The target is an immunity protein from Enterobacterales. Its site combines a hydrophobic patch (I2, L4, F19, L20, F27), a helix bearing Q31, D33, R34 and R38, and the K67–L69 segment.

Target sequence: MIDLDRLAKEENISDVIAFLVRGEGGFGYPQMDRFFSRHNFSVIGNGEFIRVFEQLRQNGIVVWGDKMLVKKGPNWKEPKFVTEKKYGIE

Starting antibody Fv: VH: EVKLEESGGGLVQPGGSMKLSCVASGFPSGYKQFNWVRQSPEKGLEWVAEILLFPDEDVTYYAESVKGRFTISSDKSKRSVYLQMNNLRAEDTGIYFCSLGSSIFQYWGQGTLVTVSS VL: QAVVTQESALTTSPGETVTLTCRSSTGAVTDSNYANWVQEKPDHLFTGLIGGTDNRIPGVPARFSGSLIGDKAALTITGAQTDDEAIYFCALYLGTDLVFGGGTKLTVL

This is the structural model for those sequences.
Amino acid sequence: MIDLDRLAKEENISDVIAFLVRGEGGFGYPQMDRFFSRHNFSVIGNGEFIRVFEQLRQNGIVVWGDKMLVKKGPNWKEPKFVTEKKYGIE
Amino acid sequence: EVKLEESGGGLVQPGGSMKLSCVASGFPSGYKQFNWVRQSPEKGLEWVAEILLFPDEDVTYYAESVKGRFTISSDKSKRSVYLQMNNLRAEDTGIYFCSLGSSIFQYWGQGTLVTVSS
Amino acid sequence: QAVVTQESALTTSPGETVTLTCRSSTGAVTDSNYANWVQEKPDHLFTGLIGGTDNRIPGVPARFSGSLIGDKAALTITGAQTDDEAIYFCALYLGTDLVFGGGTKLTVL
Repeated sequence: MIDLDRLAKEENISDVIAFLVRGEGGFGYPQMDRFFSRHNFSVIGNGEFIRVFEQLRQNGIVVWGDKMLVKKGPNWKEPKFVTEKKYGIE
Repeated sequence: EVKLEESGGGLVQPGGSMKLSCVASGFPSGYKQFNWVRQSPEKGLEWVAEILLFPDEDVTYYAESVKGRFTISSDKSKRSVYLQMNNLRAEDTGIYFCSLGSSIFQYWGQGTLVTVSS
Repeated sequence: QAVVTQESALTTSPGETVTLTCRSSTGAVTDSNYANWVQEKPDHLFTGLIGGTDNRIPGVPARFSGSLIGDKAALTITGAQTDDEAIYFCALYLGTDLVFGGGTKLTVL
């Protein structure tokens, strides 16, 4: 079982966002907001999530898909905590 | 064309168990955020549970009223989402819908009726 | 306990513009509440209309639009049709939960 509270709180928000979209088809933006609201609310409350998300979009790490879908962008790369198997994620 | 079809509802006694199924077809890539919602005359529409489908492990969330009694799960090979309901109470009576979409409630099934009565 | 409030019933006529509203007991509705609008027709036929305040779901007629008006989410039907007669629910993310309003019964006469 992945420790999502630890993951969301200890890792860079940018890496967590990259993780959420890594599956085929991406991830819904409202569900991404709710993921942080559930596992690390401080980054929602202080506006950091919105700022980091826009930065990732401007840098091509993520892109908008159809409607509120978020997909991997051309500059997306596997988050370091995944490649290091920190949480047992492959 | 996205289609959702619920099944498994019926009559059950209080304290009993029931498993609902939702079969999804034609859903677009990225619409892997499923919800169970129930409708009753007394409470109207009520969110019950959410599942986020990740390649490694699904993530689940529950309304407080069902936490510890209900379990949402998936079988990706069957394009199915399930709701296992244990220790059922009269107030769990209602029509249960599965719904999905990146905008939360984009697509809905037809519903399956659950009646909890002695 | 957060409550989402909608008009219980509204009546309009074919061709008219009607606006349904959705209010939260916790404060003003913003884009961060991701307002959803859902149509219910007999018998328990639910269809998503709008998500994330103003994003029309594919296949939904252009006469349906979503917005924020003051402290509320709003669904506007521009040029109502007789088959728009239905119950309309809104849902909001309030905290970590999704909360539905009680629904507005729209009659088109």

Binder residues are marked HC (heavy chain) or LC (light chain); unmarked residues are the target's. Numbering is sequential along each chain. All structures and binding effects here are computed, not measured. Each candidate is built on the template, the best design so far, initially the starting Fv.

## Candidate 1

HC G30E replaces a glycine grazing the E24–G26 loop, and HC E57W a glutamate that contacts M1 and hydrogen-bonds to the I2 backbone. The pair is predicted to diminish binding. No reliable pose emerges; either larger side chain might crowd the interface.

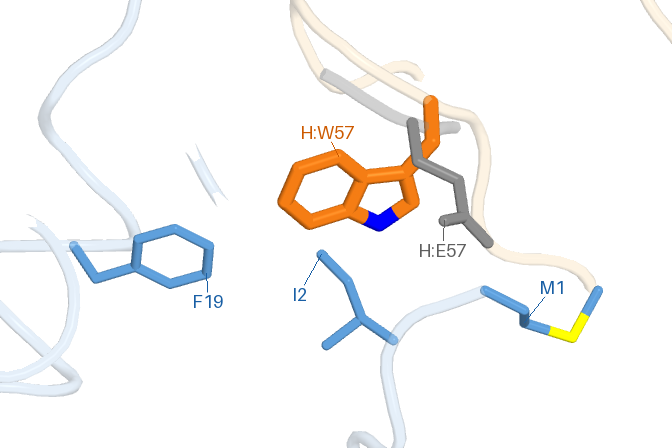
HC E57W beside M1, I2 and F19, with the old side chain gray, the new one orange and target residues blue. Here and below, any dashes link polar atoms that lie close in one sampled model; only those that persist from model to model count as bonds in the text.

## Candidate 2

HC S29I and LC G95S enlarge residues that brush E24 and G25, and R34, respectively. Predicted affinity decreases. The pose is uncertain, and such faint original contacts don't explain the loss.

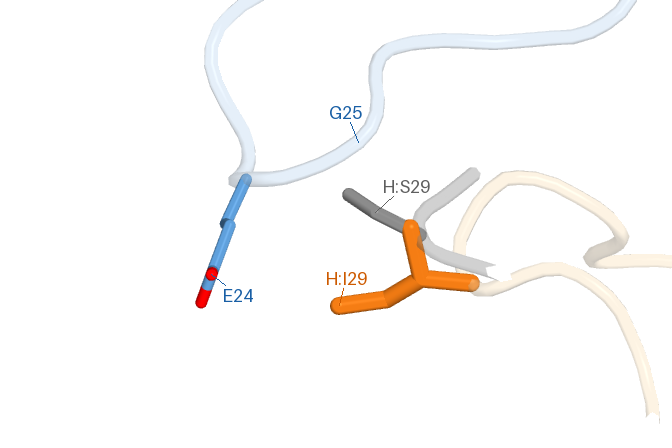
HC S29I beside target E24 and G25.

## Candidate 3

HC F54Y adds a hydroxyl to a ring lying against L20 and F27, while HC S102A and LC T96S trim residues touching L69 and R38, respectively. A large predicted loss follows, without a dependable pose. Burying a hydroxyl in the hydrophobic patch could be costly, though no edit is isolated.

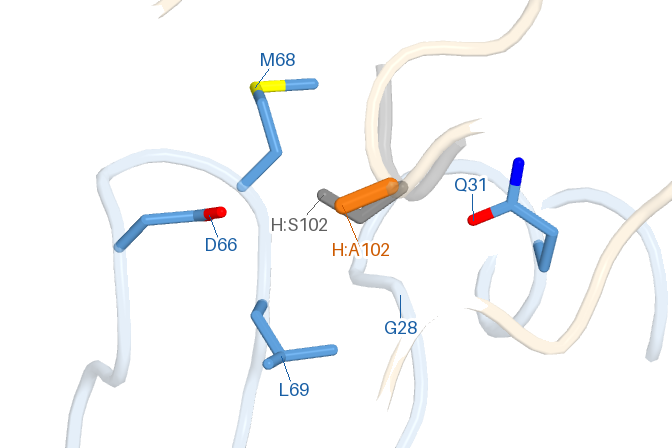
HC S102A near target Q31, M68 and L69.

## Candidate 4

HC F54V shrinks that same ring, and HC S102H enlarges the serine on L69. LC Y34L replaces a tyrosine that contacts Y29, P30 and M68 and hydrogen-bonds to D33. Together they are predicted to diminish binding. The new contacts are unresolved, but leucine cannot supply that hydrogen bond, which may contribute.

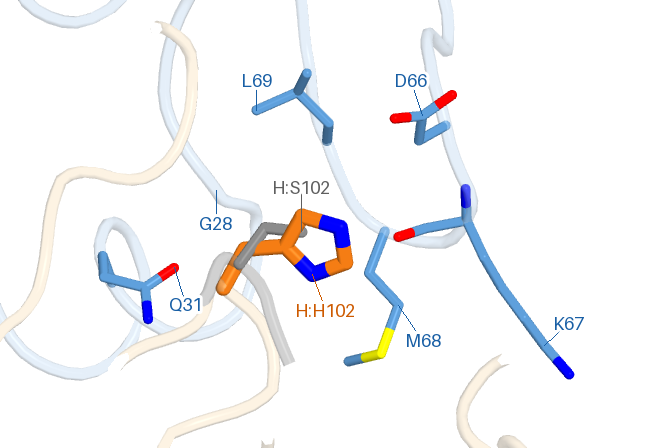
HC S102H near target Q31 and D66–L69.

## Candidate 5

HC D56E lengthens the aspartate salt-bridged to R22, and LC R56L replaces a residue whose backbone bonds to K67. The result is a predicted loss, with no settled pose. Glutamate keeps the charge, so the bridge may depend on reach, or the LC edit may be responsible.

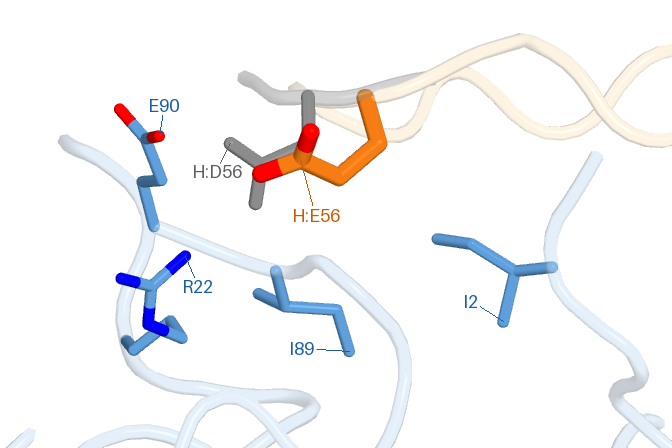
HC D56E beside target R22, I89 and E90.

## Candidate 6

HC S102N alters the serine on L69, and LC Y93T removes a ring resting on P30 and R34. Predicted affinity is essentially unchanged, and the template stays. The asparagine still meets L69, while the threonine keeps R34 but loses P30, suggesting that this P30 contact is dispensable.

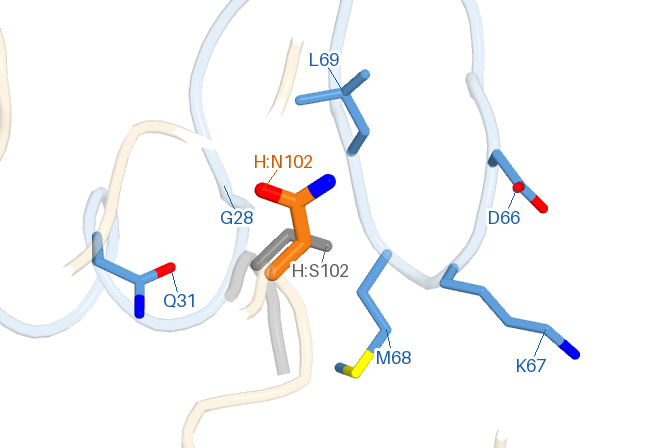
HC S102N near target Q31, M68 and L69.

## Candidate 7

HC F54L replaces the ring against L20 and F27, and HC S102E the serine against L69. Predicted binding holds about level, so neither is kept. The leucine contacts L4 and F27, and the glutamate hydrogen-bonds to the M68 and L69 backbone. Losses elsewhere may offset this: HC I104 leaves P30, and LC Y34 leaves M68.

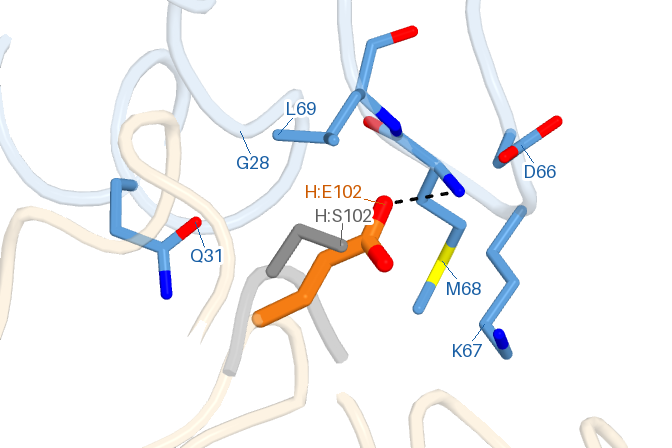
HC S102E alongside target K67, M68 and L69.

## Candidate 8

HC S29G removes a side chain skimming E24 and G25, HC D56S removes the charge paired with R22, and LC T96M lengthens the residue against R38. Predicted affinity decreases. The complex cannot be placed reliably, but giving up the salt bridge is a plausible cost.

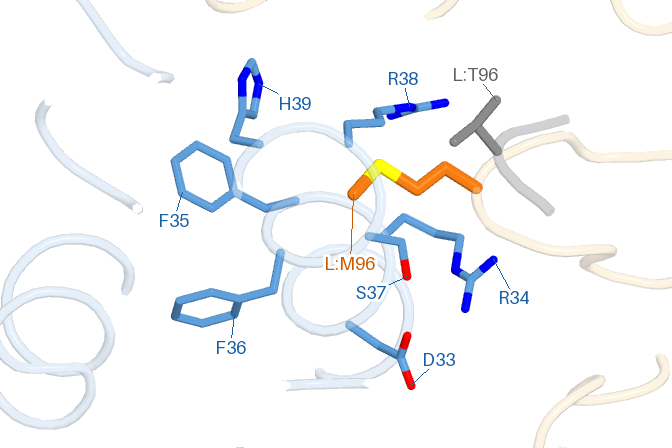
LC T96M laid onto the template's pose, near target R34, S37 and R38.

## Candidate 9

HC Y31G strips a ring that lightly touches D66, and LC G52Y adds one where glycine just reaches M68. This is predicted to diminish binding sharply. Without a trustworthy pose, I can only suggest a loosened HC loop or crowding at M68.

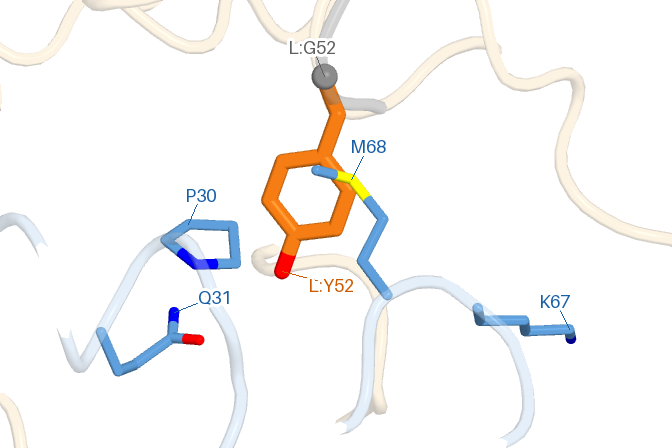
LC G52Y near target P30, K67 and M68.

## Candidate 10

HC S29I returns with HC Y31E, at positions in glancing contact with E24 and G25, and with D66, respectively. The predicted loss is large and the pose unresolved. HC S29I previously accompanied a smaller loss, which casts suspicion on removing the tyrosine without proving it.

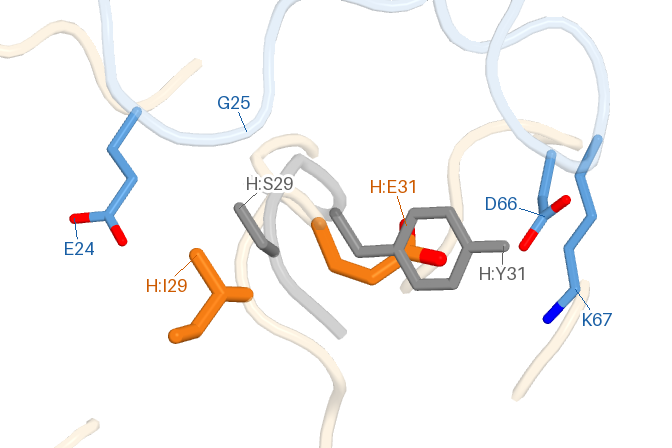
HC S29I and HC Y31E with target E24, G25, D66 and K67.

## Candidate 11

HC S102G removes the side chain on L69, HC I104N makes the residue against P30 polar, and LC S32D adds charge at a position lacking steady contact. Predicted affinity decreases steeply. No convincing pose results; an amide may substitute poorly for hydrocarbon at HC 104.

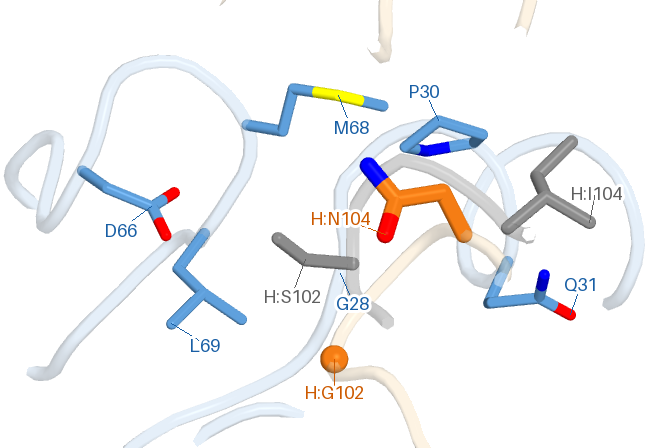
HC S102G and HC I104N near target P30, M68 and L69.

## Candidate 12

HC Q33T and HC G101D both change partners of Q31: the glutamine lies against it, and the glycine backbone hydrogen-bonds to it. The pair is predicted to boost binding greatly and becomes the template.

Both new residues only graze Q31. Instead, HC S103 bonds through its backbone to Q31 and also engages the M68 backbone, while HC I104 gains K67. HC L52 loses its Q31 contact, and LC R56 its bond to K67. The benefit probably comes indirectly, from reseating HC CDR3, and cannot be assigned to either edit alone.

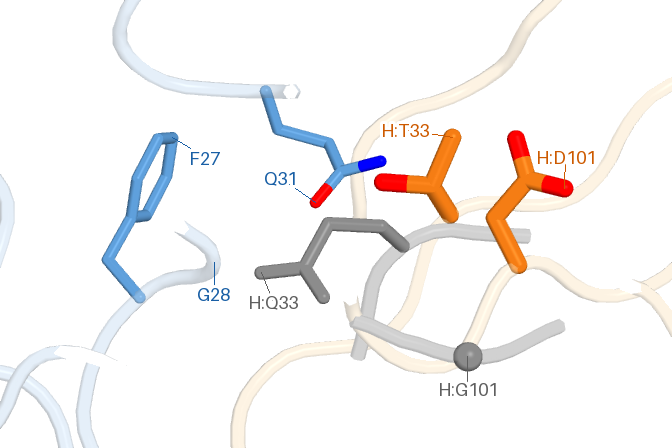
HC Q33T and HC G101D around target F27, G28 and Q31.

## Candidate 13

HC Y31F removes the hydroxyl from a ring now against F27 and Q31. HC I104V shortens a residue contacting P30, K67 and M68, and LC S32V replaces a serine brushing D33. The outcome is a large predicted loss.

The phenylalanine has no steady contact, both valines touch the target only lightly, and HC S103 loses its bonds to Q31 and M68. These conservative edits seem enough to unseat the loop, despite new hydrogen bonds to Q31 elsewhere.

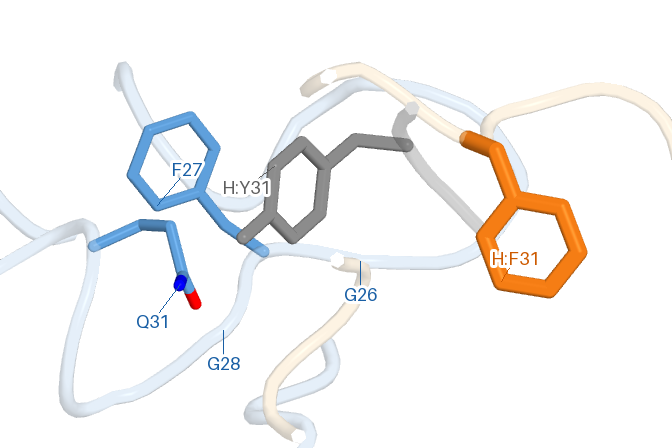
HC Y31F beside target F27, G28 and Q31.

## Candidate 14

HC I104L reshapes the residue against P30, K67 and M68, and LC Y93W enlarges the ring on R34. LC T96G replaces a threonine that touches R38 and bonds through its backbone to R34. Predicted affinity increases, and all three edits join the template.

The leucine keeps K67 and M68, the tryptophan rests on R34, and the glycine backbone bonds to R38. HC D101 now salt-bridges R34, and HC S103 bonds to the L69 backbone. Better pairing with the helix's arginines may outweigh a lost bond between HC E57 and I2.

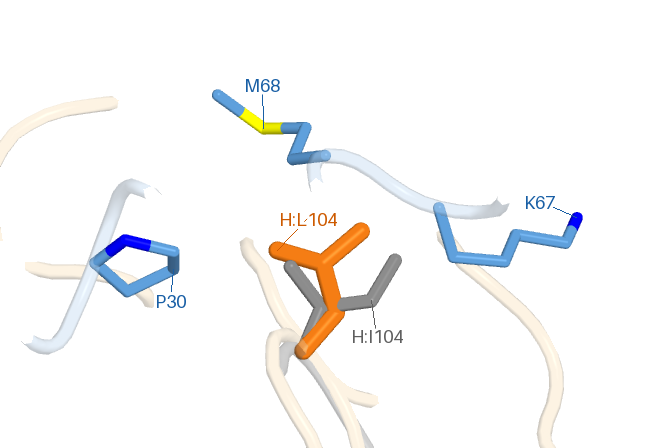
HC I104L with target P30, K67 and M68.

## Candidate 15

HC G30T adds a branched side chain where glycine skims E24–G26, and HC L52K puts a charge where leucine lies on F27. Predicted affinity decreases markedly. Both new residues make only faint contact, the pose shifts, and the bridge to R34 and bond to L69 just gained disappear. Lysine probably suits the hydrophobic patch poorly, and threonine may distort its own loop.

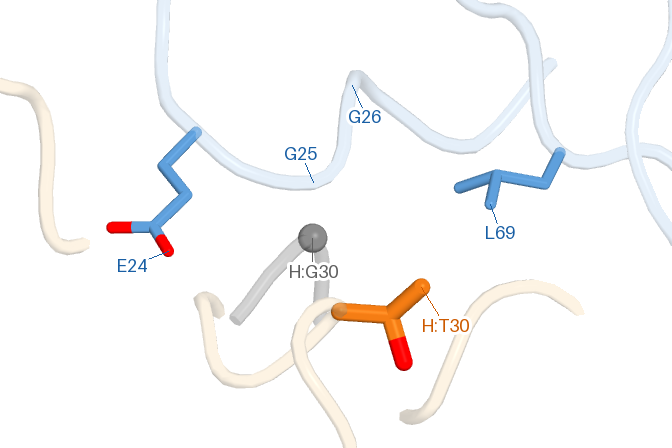
HC G30T beside target E24, G25 and G26.

## Candidate 16

HC F54L again replaces the ring on L20 and F27, now with HC E57F, whose glutamate contacts only M1. A predicted gain makes this the template. The leucine touches the patch lightly, while the phenylalanine nestles among I2, L4, F19 and I89. That hydrophobic burial is the likeliest reason, though the edits are not separated. Tryptophan at HC 57 accompanied a predicted loss, so ring size or the companion edits may matter.

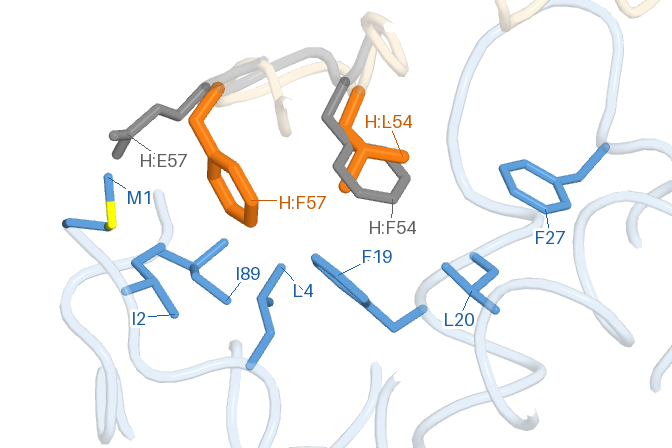
HC E57F and HC F54L among target I2, L4, F19, F27 and I89.

## What the target favors

Candidate 16 is the overall best, with a large predicted gain over the start. It carries HC Q33T, HC F54L, HC E57F, HC G101D, HC I104L, LC Y93W and LC T96G.

Final sequence: VH: EVKLEESGGGLVQPGGSMKLSCVASGFPSGYKTFNWVRQSPEKGLEWVAEILLLPDFDVTYYAESVKGRFTISSDKSKRSVYLQMNNLRAEDTGIYFCSLDSSLFQYWGQGTLVTVSS VL: QAVVTQESALTTSPGETVTLTCRSSTGAVTDSNYANWVQEKPDHLFTGLIGGTDNRIPGVPARFSGSLIGDKAALTITGAQTDDEAIYFCALWLGGDLVFGGGTKLTVL

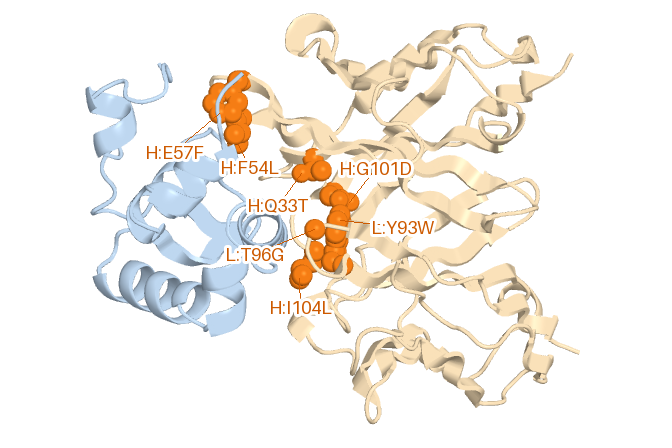
The final complex, target pale blue and binder pale orange, with side chains that differ from the start as orange spheres.

The predictions favor nonpolar cover for the hydrophobic patch: phenylalanine at HC 57, leucine at HC 52 and valine at HC 59. They favor carboxylates facing the arginines, with HC D56 on R22, HC D101 on R34, and HC E50 on R34 and R38. Aromatics line the helix, with LC Y34 bonding to D33, LC W93 against R34 and HC Y61 bonding to H39. Along K67–L69, the preferred arrangement has HC S103 hydrogen-bonding to the backbone while HC L104 and HC F105 supply hydrophobic packing.

Because edits always come in groups, the cautions are tentative. The predictions discourage replacing HC Y31 or HC D56, enlarging HC G30, adding polarity at HC 52 or HC 54, and making HC 104 shorter or polar.